User: An asparagine sits among hydrophobic loop residues on bacterial PurS, a subunit of phosphoribosylformylglycinamidine synthase. How does this 69-residue minibinder meet it?

Target: MMKARVHVTLKPGVLDPQGKAIANALHGLGYAEAGEVRLGKYIELDVDAADAATARSRVAEMCERLLANTVVENYAIEIAD

Starting binder: SERARVLRILKELVSKAENEADSERDFDELRAAVDEIKRKNPNDAVIQIKADQAMQSVNLYLQKWRESQ

Model: That asparagine, N69, hydrogen-bonds with Q53, Q56 and S57 on the binder's third helix. Along that helix, I49 and K50 rest against target L66, Q56 and L60 against V72, S57 and Y61 against V71, and Q63 against L15. All structures and binding effects here are computed, not measured, and may be mistaken.

User: Characterise the effect of the binder mutations I49F, L60F and Q63M.

Model: Unfavourable: predicted binding suffers. F49 and M63 keep the old contacts with target L66 and L15. F60 reaches beyond V72 to V14 and V71, while binder S57 loses its packing against V71. The ring may crowd its neighbour, but no mutation is tested alone.

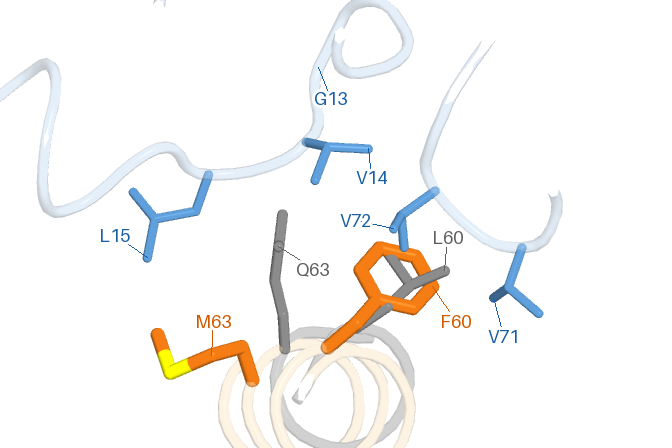
L60F and Q63M near target V14, L15, V71 and V72, with old side chains gray, new ones orange and target residues blue. Here and below, any dashes link polar atoms that lie close in one sampled model; the text follows the consensus of the predictions, so the two can differ.

User: Do I49V, Q53M and Q63N damage the interface?

Model: Yes, binding likely suffers badly, and no reliable complex emerges. Methionine cannot replace the hydrogen bond from Q53 to the target's L66 backbone, and the shorter V49 and N63 may fall short of L66 and L15.

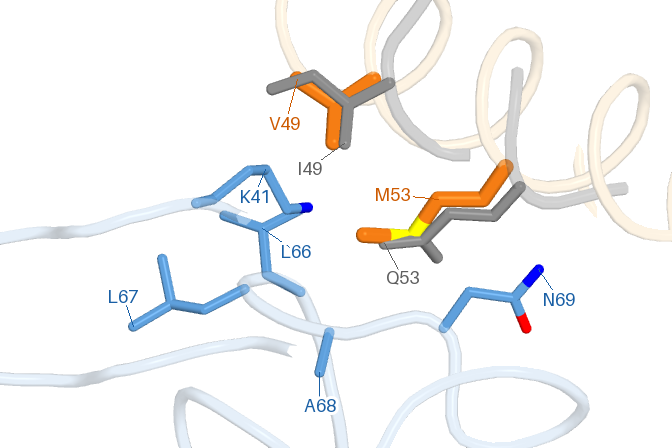
Q53M and I49V near target L66, A68 and N69.

User: What happens with Q56H, S57D and Y61R?

Model: Predicted binding drops sharply, leaving the pose uncertain. Two partners of target N69 change together, and charged side chains replace those against V71, probably a poor match for a valine.

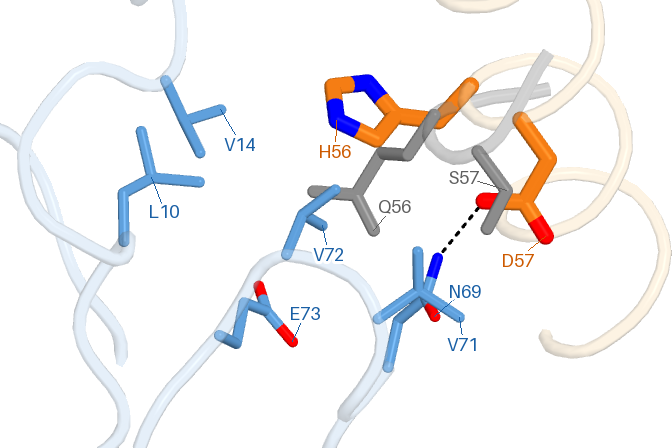
Q56H and S57D near target N69, V71 and V72.

User: How would you characterise V46I with Y61V?

Model: Very unfavourable in the prediction, with no dependable pose. Binder V46 only grazes target L66, whereas Y61 lies against V71. Losing that ring's reach is a plausible cause, though I46 may contribute.

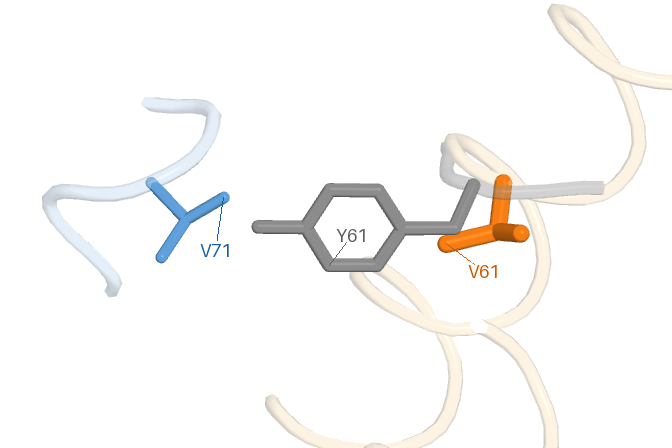
Y61V beside target V71.

User: Are Q53T and Q56N harmful?

Model: Yes, modelled binding is much weaker, and the binder finds no clear placement. Both side chains stay polar but shorten, so they may no longer reach the target's L66 backbone and N69.

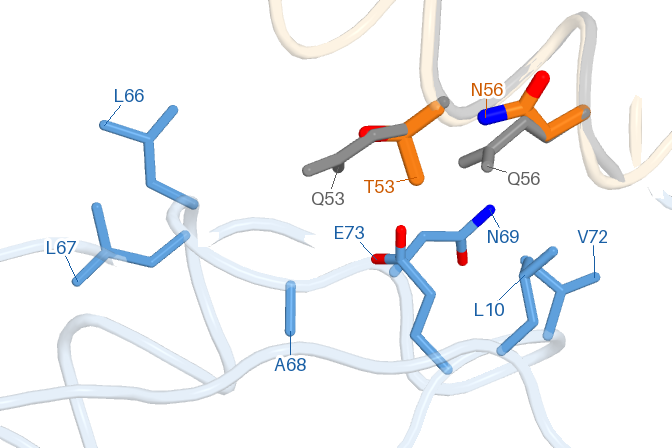
Q56N and Q53T, overlaid on the working design's pose, near target L66, N69 and V72.

User: Suppose K50Y and Q53N go in. What happens?

Model: Expected binding falls steeply, without a trustworthy structure. K50 and Q53 normally hydrogen-bond to the target backbone at R65 and L66. A rigid ring and a shorter amide may both miss those fixed partners.

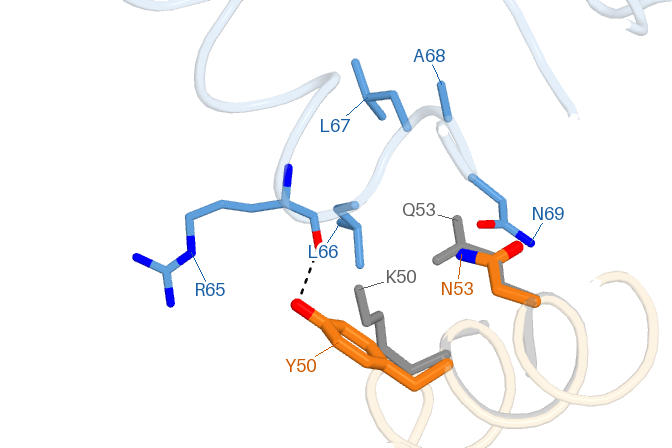
Q53N and K50Y near target R65, L66 and N69.

User: Characterise I49F, K50Y and Q53M together.

Model: Strongly unfavourable: predicted binding suffers and the pose is unresolved. All three positions border target L66. More hydrophobic side chains might suit a leucine, but here they replace the groups that bond to the nearby backbone.

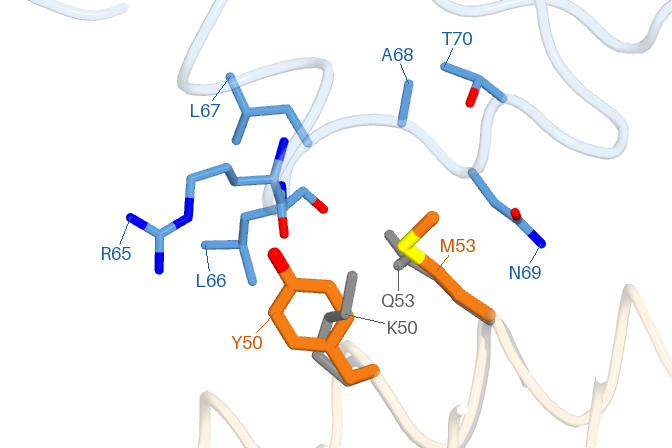
Q53M and K50Y, superimposed on the working design's pose, near target R65, L66 and N69.

User: Would K50F, S57V and Y61H hurt binding?

Model: Yes, probably severely, as no convincing complex forms. The side chains at 50 and 57 can no longer hydrogen-bond to target R65 and N69, and histidine offers V71 a smaller, more polar ring.

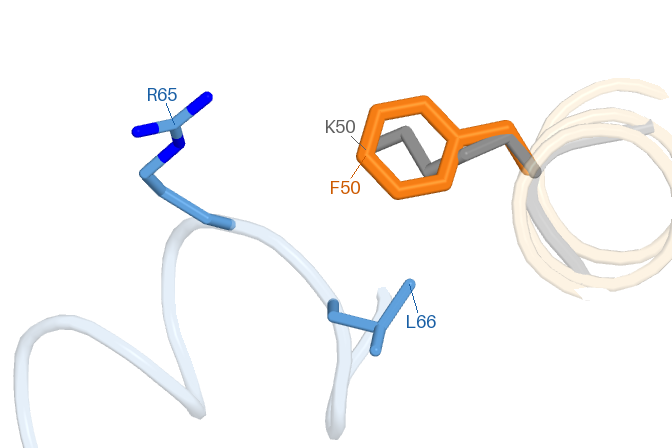
K50F, placed on the working design's pose, beside target R65 and L66.

User: What follows from I49L, K50R and Q53S?

Model: Computed binding decreases greatly, with no settled pose. The first two mutations conserve their chemistry beside target L66, so suspicion falls on serine, much shorter than Q53, though it is not isolated.

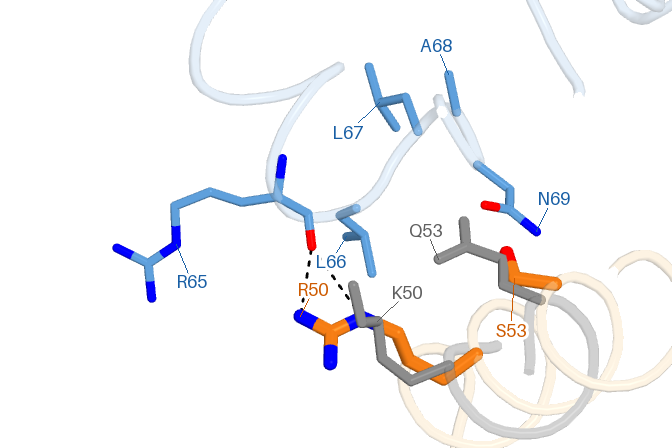
Q53S and K50R near target R65, L66 and N69.

User: Describe the effect of Q53H, S57Y and Y61E.

Model: Highly unfavourable: modelled binding suffers and the arrangement is doubtful. Tyrosine may be too large for the serine's place against target N69 and V71, while glutamate brings charge to where Y61 covers that valine.

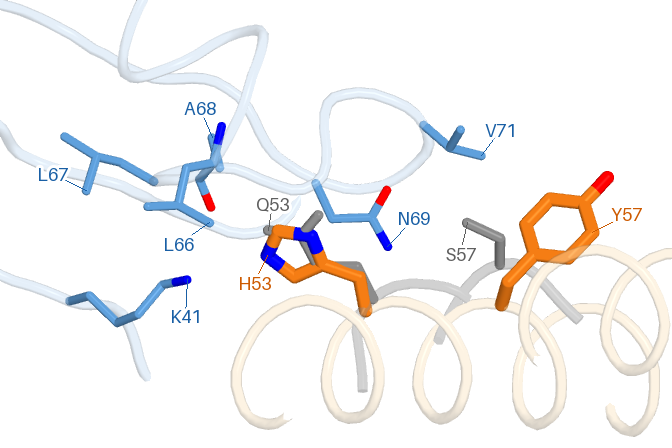
Q53H and S57Y near target L66, N69 and V71.

User: Do K50G and Q53H damage the interface?

Model: No, binding likely holds about level, and the working design remains the starting one. G50 gives up target R65 and L66. H53 loses the bond to the L66 backbone, but lies against A68 and N69 and keeps its own backbone bond to N69. So the bonds to R65 and L66 seem dispensable in this pairing, and their loss alone may not explain the earlier setbacks.

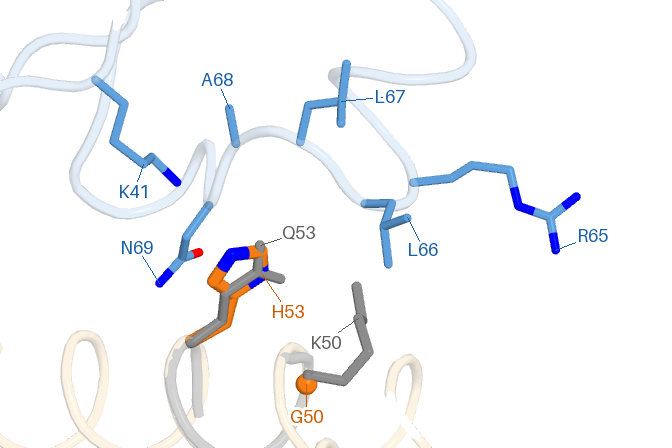
Q53H and K50G near target R65, L66, A68 and N69.

User: With V46Y and Q56M, what happens to binding?

Model: It is predicted to decrease. Y46 gains real contact with target L66, and binder Q53 gains a bond to the A68 backbone. M56 touches V72 and E73 but drops the N69 hydrogen bond. Binder K50 also slips off L66, and S57 and Y61 off V71, so the losses apparently outweigh the gains.

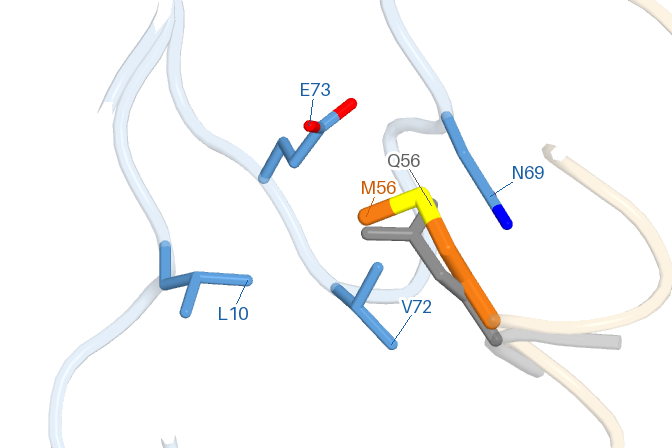
Q56M near target N69, V72 and E73.

User: Characterise K50D, Q53W and S57T.

Model: Very unfavourable for predicted binding, with no credible pose. Aspartate cannot donate lysine's hydrogen bond to the target's R65 backbone, while tryptophan and branched threonine may crowd N69.

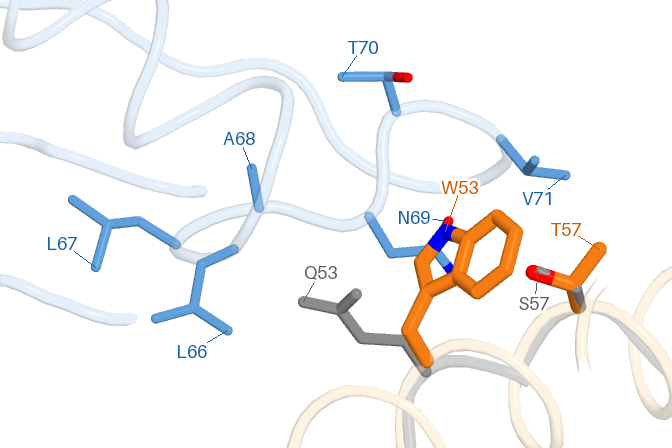
Q53W and S57T, laid onto the working design's pose, near target L66, N69 and V71.

User: Is the interface harmed by E18K, V34I and L60A?

Model: No, binding likely benefits, and this mutant becomes the working design. K18 and I34, on the binder's first and second helices, make no lasting target contact, just as before. A60 only brushes target V72, where leucine packed, and binder K50 loses its packing on L66. The contacts do not explain the gain.

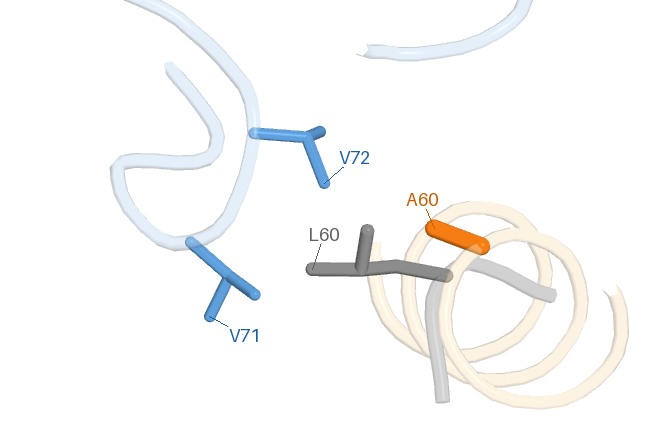
L60A near target V71 and V72.

User: If I49V, K50E and Q56W are added, what happens?

Model: Expected binding plunges, and the placement becomes unreliable. Valine offers target L66 less surface, glutamate cannot donate to the R65 backbone, and tryptophan replaces an amide bonded to N69 with a bulky ring.

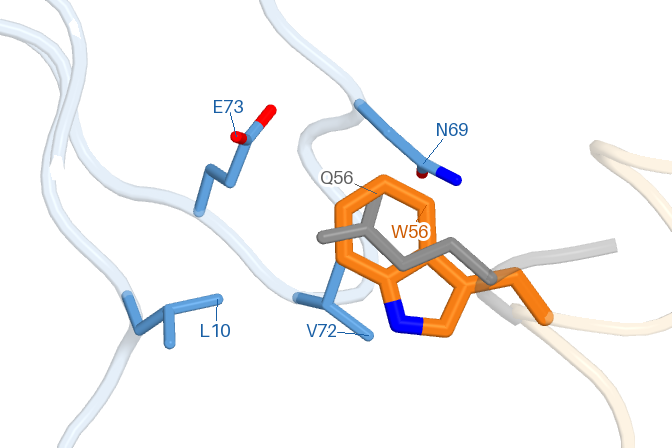
Q56W near target N69, V72 and E73.

User: Characterise the effect of D35N and A60Y.

Model: Favourable: predicted binding improves, and both mutations join the working design. Position 35, on the second helix, stays clear of the target. Where alanine hardly reaches V72, Y60 lies against both V14 and V72, and binder K50 regains L66. Covering these valines plausibly helps, though N35 may contribute. The earlier F60 mutant also reaches them yet fares worse, perhaps through its other mutations or the lost packing of S57.

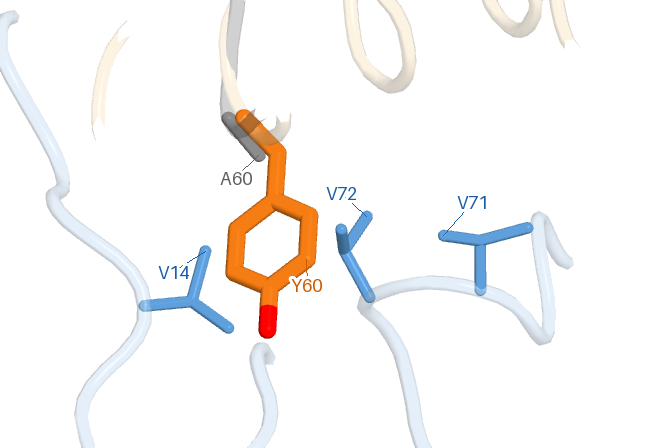
A60Y near target V14, V71 and V72.

User: Would Q53F and Y60L damage the interface?

Model: Yes, binding likely suffers greatly, so the working design stands. F53 touches target L66, A68 and N69 and keeps its backbone bond to N69, but loses the bond to the L66 backbone. L60 retains V72 but gives up V14, and binder K50 leaves L66. Either mutation could be responsible.

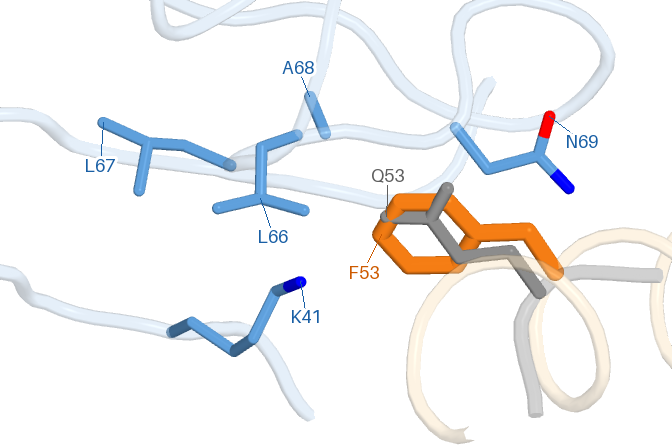
Q53F near target L66, A68 and N69.

User: Which design is best overall, and what does this target want?

Model: The best carries E18K, V34I, D35N and L60Y. It is predicted to bind far better than the start, with a confidently modelled interface.

Final binder: SERARVLRILKELVSKAKNEADSERDFDELRAAINEIKRKNPNDAVIQIKADQAMQSVNYYLQKWRESQ

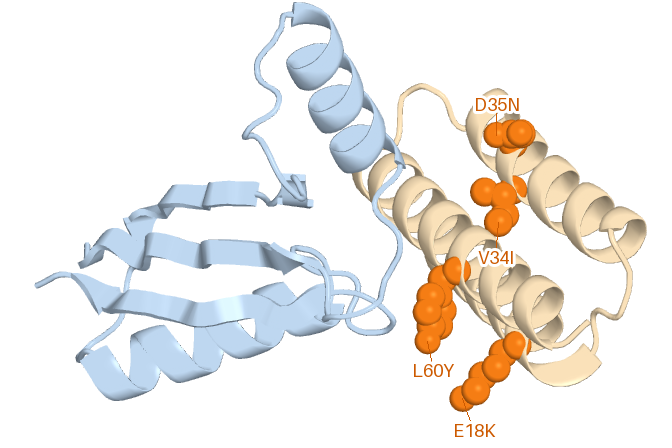
The final complex, with the target pale blue, the binder pale orange and side chains that differ from the start as orange spheres.

The predictions favour a helix presenting Q53, Q56 and S57 to target N69: long polar side chains at 53 and 56, and a small hydroxyl at 57. Around them, they favour I49 against L66, Y60 across V14 and V72, Y61 against V71 and Q63 against L15. K50 bonds to the R65 backbone, although glycine there is tolerated together with histidine at 53.

Since mutations come in groups, these preferences are inferences. The predictions argue against shortening the glutamines at 53 and 56, putting hydrophobic side chains in place of N69's polar partners, enlarging position 57, or bringing charge against V71.